Side-chain substitutions in a nanobody against CopY

The target is the bacterial transcriptional repressor CopY: MSRPAGEELSRRERQMMDVVYRLGRATAADVQQAIPDPPSYSAVRAILRILEEKGHLKHEQDGPRYVFLPKVSRERARRSALRQLVQTFFEGSTAQAVAALLGEPDAKLSDEEIGRLAILIAQARKEDR

The starting nanobody, numbered sequentially along its chain, is: QVQLQESGGGLVQAGGSLRLSCAASGRTISGYTMGWFRQAPGKEREFVAAISPIGGVTKYVDSVKGRFTISRDNSKNTVYLEMNSLKPEDTAVYYCGAQSILFAGPFTVESFAYWGQGTQVTVSS

Every structure and every effect on binding here is a computer prediction, not a measurement.

The first mutant puts alanine in place of Ser52, in the nanobody's CDR2 loop, and predicted affinity rises. Both side chains rest against CopY's Phe89, so the likely benefit is removing a polar hydroxyl from beside an aromatic ring. This mutant becomes the parent, the design that substitutions are made on and compared with.

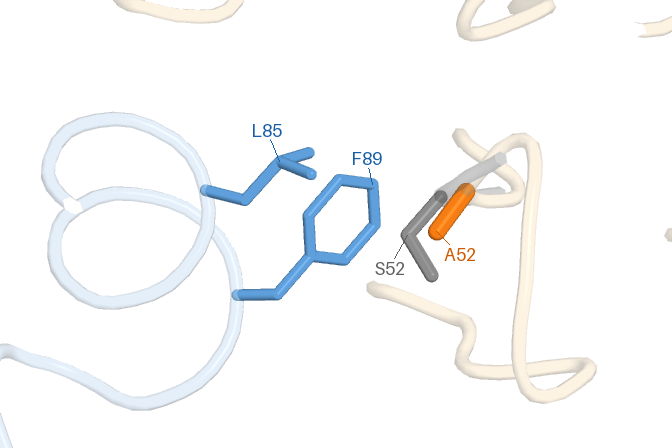
Nanobody Ser52 (old, gray) and alanine (new, orange), with CopY's Leu85 and Phe89 in blue. In every panel, a dashed line is a polar contact in that particular model; the text goes by what most predictions agree on, which may be fewer bonds.

With leucine in place of Phe103, in CDR3, predicted binding is stronger. Leucine keeps the backbone hydrogen bond to CopY's Arg14 and the contacts with Met17, Asp18 and Tyr21, and it also nestles against Arg14. A smaller, branched side chain seems to fit this helical surface better than a ring. This is the new parent.

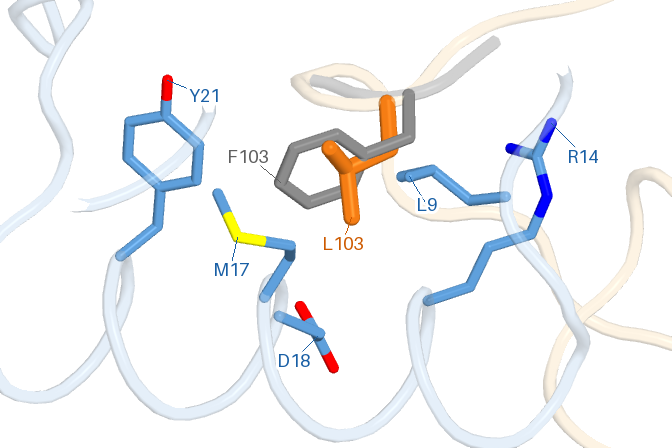
Leucine in place of Phe103, beside CopY's Arg14, Met17, Asp18 and Tyr21.

Methionine in place of Leu102, next door in CDR3, leaves predicted affinity about the same. It still lies against CopY's Tyr21, Ala77 and Arg78 but loses Arg74, while nanobody Ile101 picks up target Leu85. Either hydrophobic side chain appears to serve, and the parent stays.

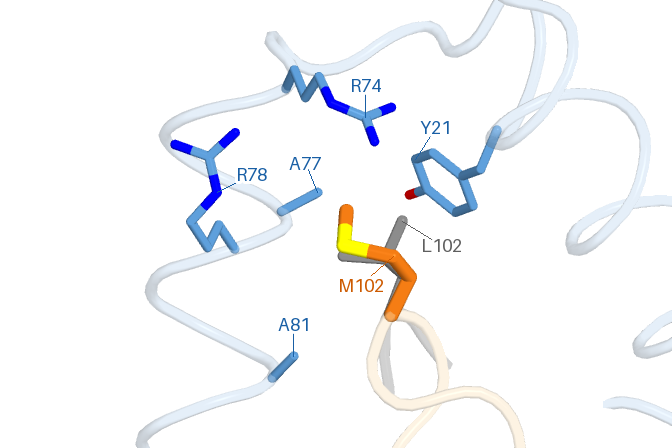
Methionine in place of Leu102, with CopY's Tyr21, Arg74, Ala77 and Arg78.

Serines in place of Leu102 and Gly105, both in CDR3, make predicted binding far weaker. Ser102 reaches only CopY's Tyr21, giving up Arg74, Ala77 and Arg78, while position 105 stays at the fringe. Losing leucine's nonpolar bulk is the likelier cause, though the pairing prevents a firm assignment.

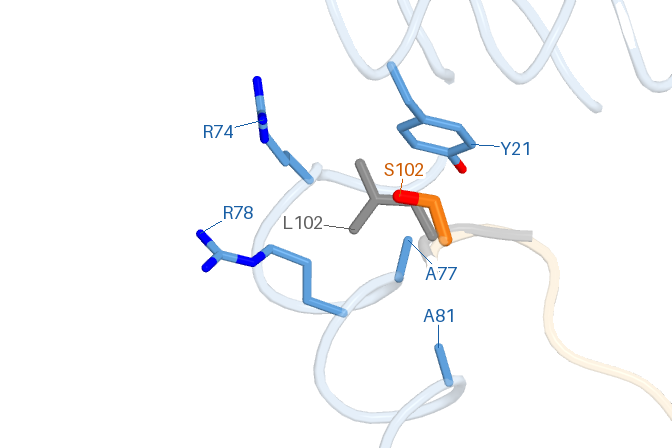
Serine in place of Leu102, with CopY's Tyr21, Arg74, Ala77 and Arg78.

A CDR2 mutant with leucine in place of Ala50 and alanine in place of Gly56 is predicted to bind more weakly. Position 50 still meets CopY's Phe89, and position 56 still grazes Glu104. However, nanobody Thr33 leaves target Phe89, Ala104 leaves target Gln84, and Lys59 loses its salt bridge to target Glu91. The larger leucine may crowd Phe89.

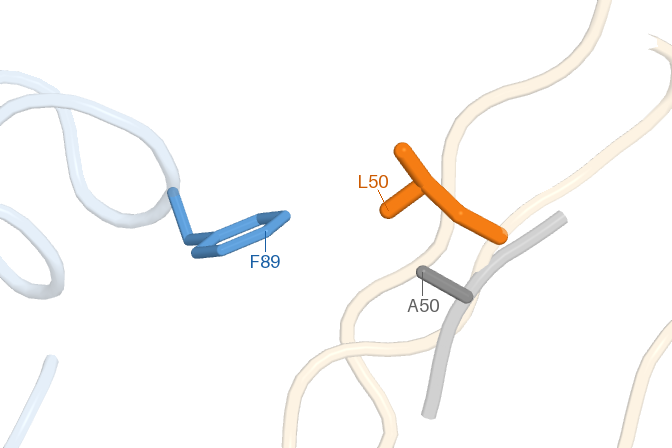
Leucine in place of Ala50, next to CopY's Phe89.

With tryptophan in place of Phe107, in CDR3, predicted affinity falls. Either ring contacts CopY's Thr88 and Phe89, but nanobody Ala50 now loses Phe89, while Pro53 and Ile54 gain target Leu85. The bigger ring may push CDR2 into a less favorable fit.

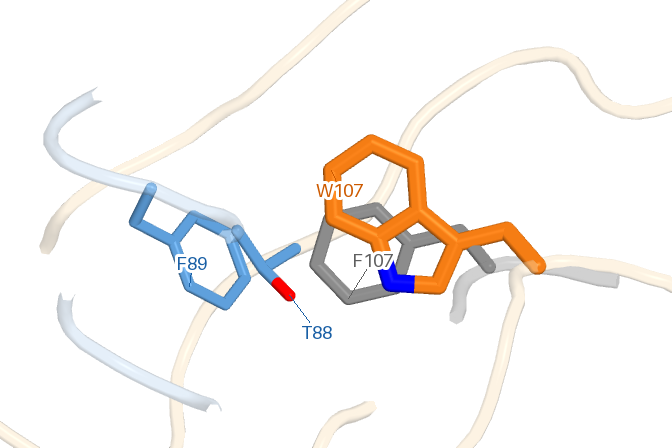
Tryptophan in place of Phe107, beside CopY's Thr88 and Phe89.

Arginine in place of Ser100 and glutamate in place of Leu103, both in CDR3, give far weaker predicted binding. The mutant cannot be placed reliably on CopY, so its contacts are unknown. In the parent, both positions lie near target Asp18, and Leu103 also covers Met17. Glutamate there would plausibly sacrifice nonpolar contact and repel Asp18, and the arginine may lack room.

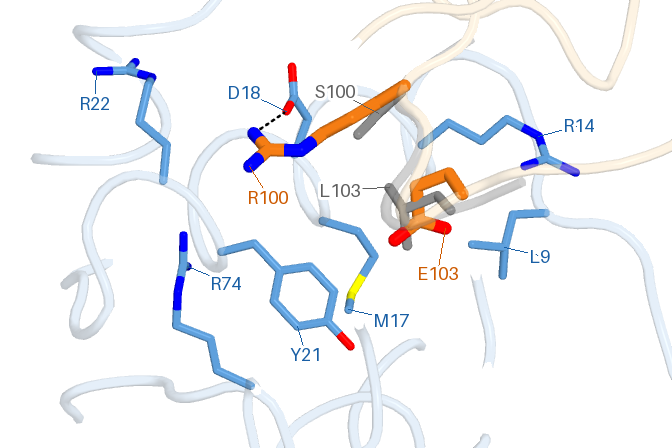
Arginine for Ser100 and glutamate for Leu103, with CopY's Arg14, Met17, Asp18 and Tyr21.

With asparagine in place of Thr58 in CDR2 and threonine in place of Gly105 in CDR3, predicted binding is weaker. Position 58 only brushes CopY's Phe89 either way. Thr105 gains a hydrogen bond to target Arg14, but nanobody Ala104 loses target Gln84 and the Lys59 salt bridge disappears. The new bond may come at the cost of the loop's fit.

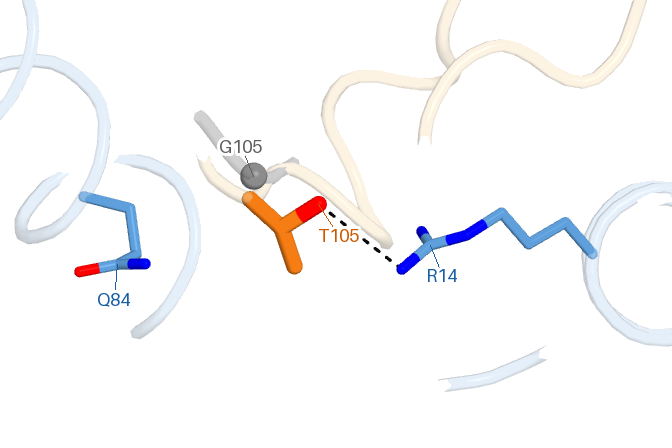
Threonine in place of Gly105, with CopY's Arg14 and Gln84.

The next mutant has histidine in place of Lys59, in CDR2, and phenylalanine in place of Leu103. Predicted affinity falls sharply. His59 stays against CopY's Phe89 but makes no salt bridge to Glu91. Phe103 keeps its backbone hydrogen bond while trading close contact with target Arg14 and Asp18 for Leu9. Phenylalanine has already proved less favorable here in the predictions, and histidine may add to the cost.

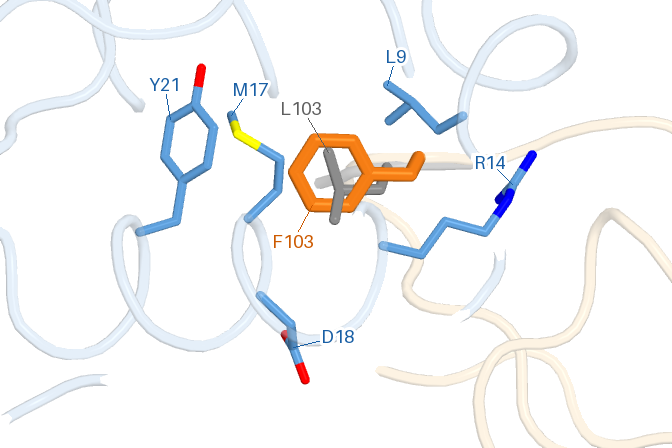
Phenylalanine in place of Leu103, with CopY's Leu9, Arg14, Met17 and Asp18.

Given glutamine in place of Arg27 in CDR1 and isoleucine in place of Ala113 in CDR3, the nanobody is predicted to bind more weakly. Gln27 replaces a like-charge approach to CopY's Arg22 with a hydrogen bond, which looks helpful. Ile113 keeps its backbone bonds to target Arg11 and Gln15 and reaches Asp18. Its bulk may disturb its neighbors, however: nanobody Tyr114 loses target Gln15, and Glu110 loses a backbone bond to target Arg14.

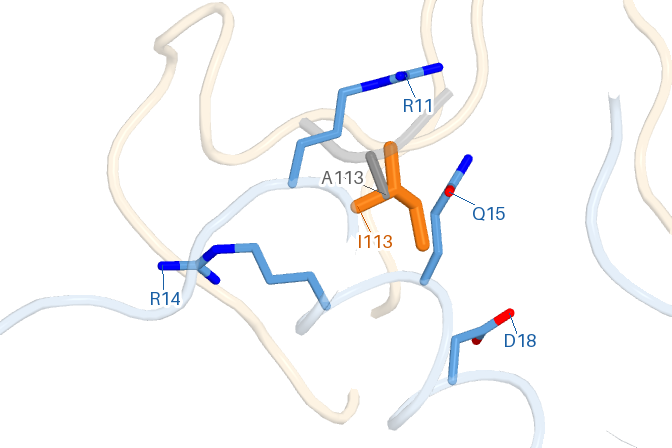
Isoleucine in place of Ala113, with CopY's Arg11, Arg14, Gln15 and Asp18.

Lysine in place of Ser100, together with serine in place of Phe107, makes predicted affinity fall steeply. No dependable arrangement of the complex emerges, so any explanation is tentative. Serine would remove the hydrophobic cover over CopY's Thr88 and Phe89, and lysine may be too long for its site despite the opposite charge of target Asp18 nearby.

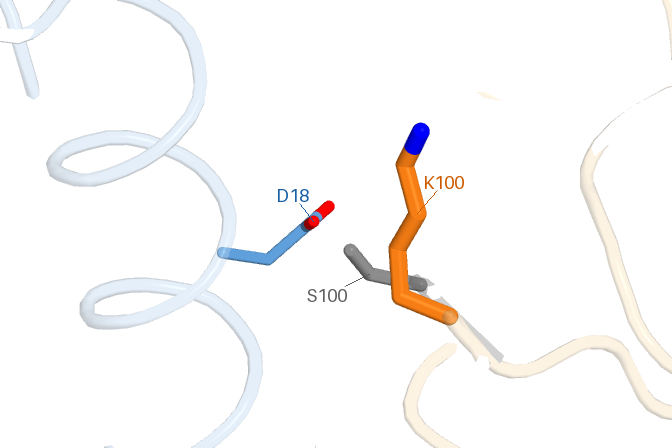
Lysine in place of Ser100, with CopY's Asp18.

With isoleucine in place of Val57 in CDR2 and arginine in place of Ile101 in CDR3, predicted binding is much weaker. Ile57 keeps CopY's Phe89 and Phe90 and adds Ala100, while position 101 still only skims Ala81. These local contacts do not explain the drop. It may reflect a change in CDR1, where Tyr32 loses its hydrogen bond and contact with target Asp18.

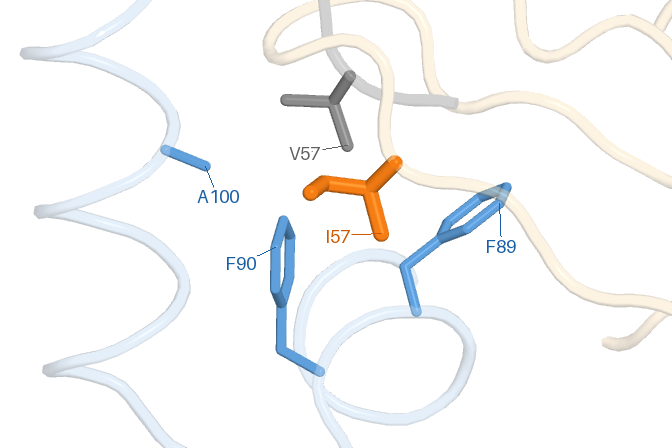
Isoleucine in place of Val57, with CopY's Phe89, Phe90 and Ala100.

Leucine in place of Phe107 leaves predicted binding essentially unchanged. It holds CopY's Thr88 but not Phe89, and nanobody Lys59 swaps its salt bridge for a hydrogen bond to the backbone of Thr88. Neither the ring nor that salt bridge seems essential. The parent keeps Phe107.

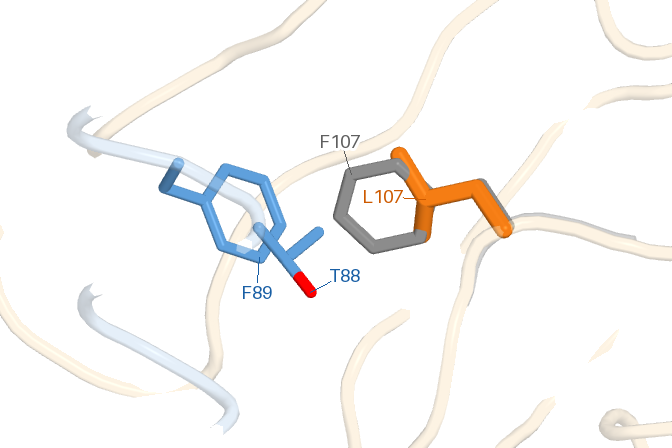
Leucine in place of Phe107, beside CopY's Thr88 and Phe89.

A mutant with isoleucine in place of Arg27 and alanine in place of Gly105 is predicted to bind more tightly. Ile27 lies against CopY's Arg22 without bringing a positive charge to it, and Arg22 now hydrogen-bonds to nanobody Tyr32 and Tyr114. Ala105 makes only glancing contacts, and Lys59 again trades its salt bridge for the backbone of target Thr88. Relief of repulsion is a plausible reason, but neither substitution is tested alone. Both pass into the new parent.

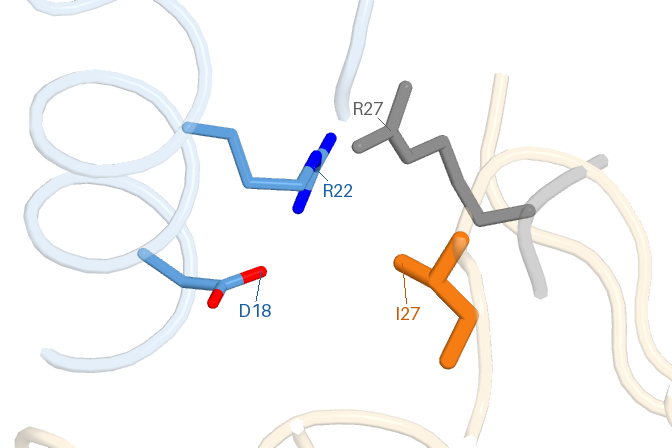
Isoleucine in place of Arg27, with CopY's Asp18 and Arg22.

Leucine in place of Tyr32, in CDR1, and phenylalanine in place of Leu103 make predicted binding far weaker. Tyrosine's hydrogen bonds to CopY's Asp18 and Arg22 vanish, and Leu32 finds no lasting contact. Phe103 loses target Arg14 and Asp18, and nanobody Ile27 comes away from Arg22. Both substitutions probably contribute.

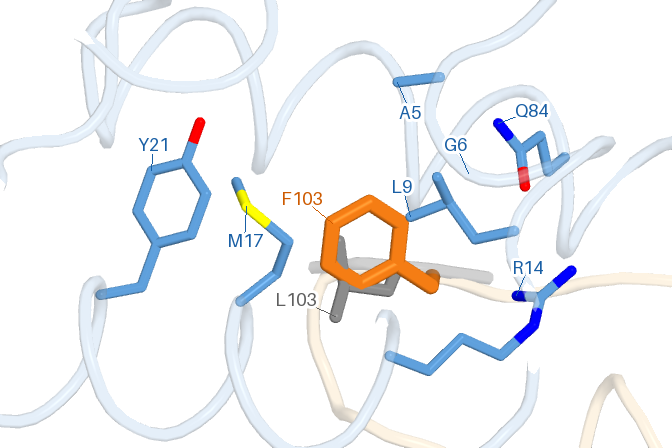
Phenylalanine in place of Leu103, with CopY's Gly6, Leu9, Arg14 and Met17.

With methionine in place of Phe107, predicted affinity holds about level. Like leucine, it keeps CopY's Thr88 and lets go of Phe89, suggesting that a medium-sized hydrophobic side chain is enough. The parent is unchanged.

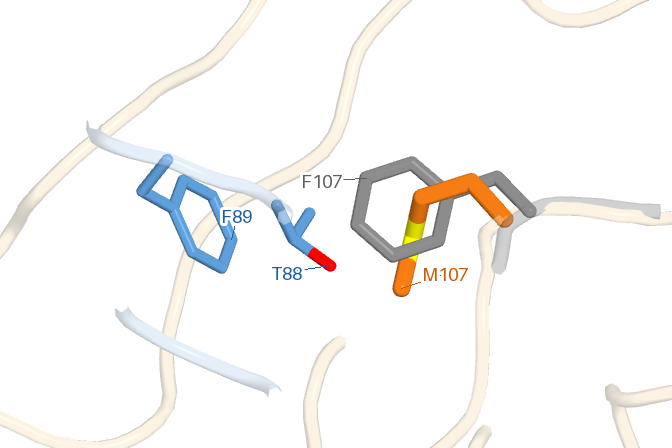
Methionine in place of Phe107, beside CopY's Thr88 and Phe89.

With phenylalanine in place of Leu103 and leucine in place of Ala104, predicted affinity falls. Phe103 keeps the backbone bond to CopY's Arg14, but leans on Leu9 and Tyr21 instead of Arg14 and Asp18. Leu104 keeps target Gln84 and exchanges Ala81 for Leu85. The ring at 103 could account for the loss, so the effect of Leu104 is unclear.

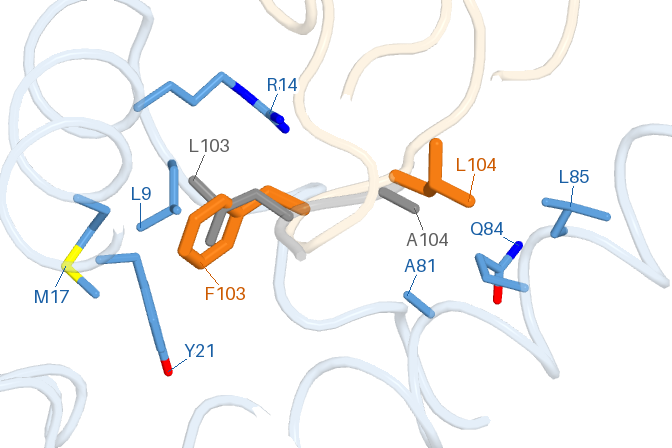
Phenylalanine for Leu103 and leucine for Ala104, with CopY's Leu9, Met17, Tyr21, Gln84 and Leu85.

The best design carries Ile27, Ala52, Leu103 and Ala105. It has a confidently modelled interface and is predicted to bind far more tightly than the starting nanobody: QVQLQESGGGLVQAGGSLRLSCAASGITISGYTMGWFRQAPGKEREFVAAIAPIGGVTKYVDSVKGRFTISRDNSKNTVYLEMNSLKPEDTAVYYCGAQSILLAAPFTVESFAYWGQGTQVTVSS

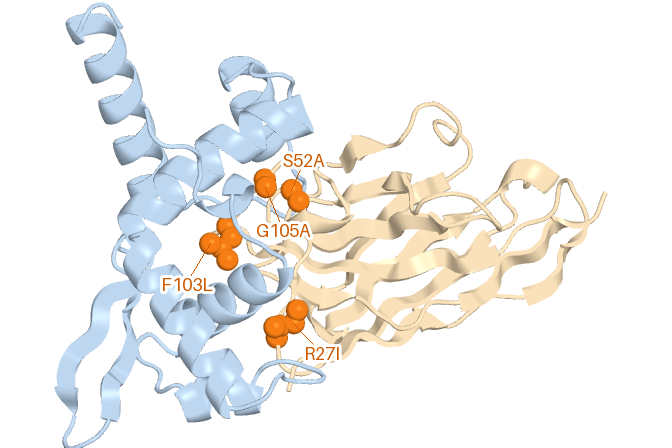
The final complex, with CopY in pale blue, the nanobody in pale orange and its substituted side chains as orange spheres.

Along CopY's helical stretch from Arg11 to Arg22, the predictions favor a mix of hydrogen bonds and aliphatic contact. Nanobody Tyr32 and Tyr114 bond to target Asp18 and Arg22, while the backbone of Ala113 holds target Arg11 and Gln15. Nanobody position 103 prefers leucine to phenylalanine, and position 102 suits leucine or methionine against target Tyr21, Ala77 and Arg78. Uncharged Ile27 is favored, at least together with Ala105.

Around CopY's Thr88 and Phe89, the predictions favor nonpolar nanobody side chains of modest size: alanine at 52 and probably at 50, and phenylalanine, leucine or methionine at 107, but not tryptophan. With less certainty, because these substitutions come in pairs, they also argue against long positive side chains at 100 and 101, serine at 102 or 107, glutamate at 103, extra bulk at 113 and removing Tyr32. An added contact is a poor guide by itself, since several mutants gain one while their neighbors lose contacts and predicted affinity falls.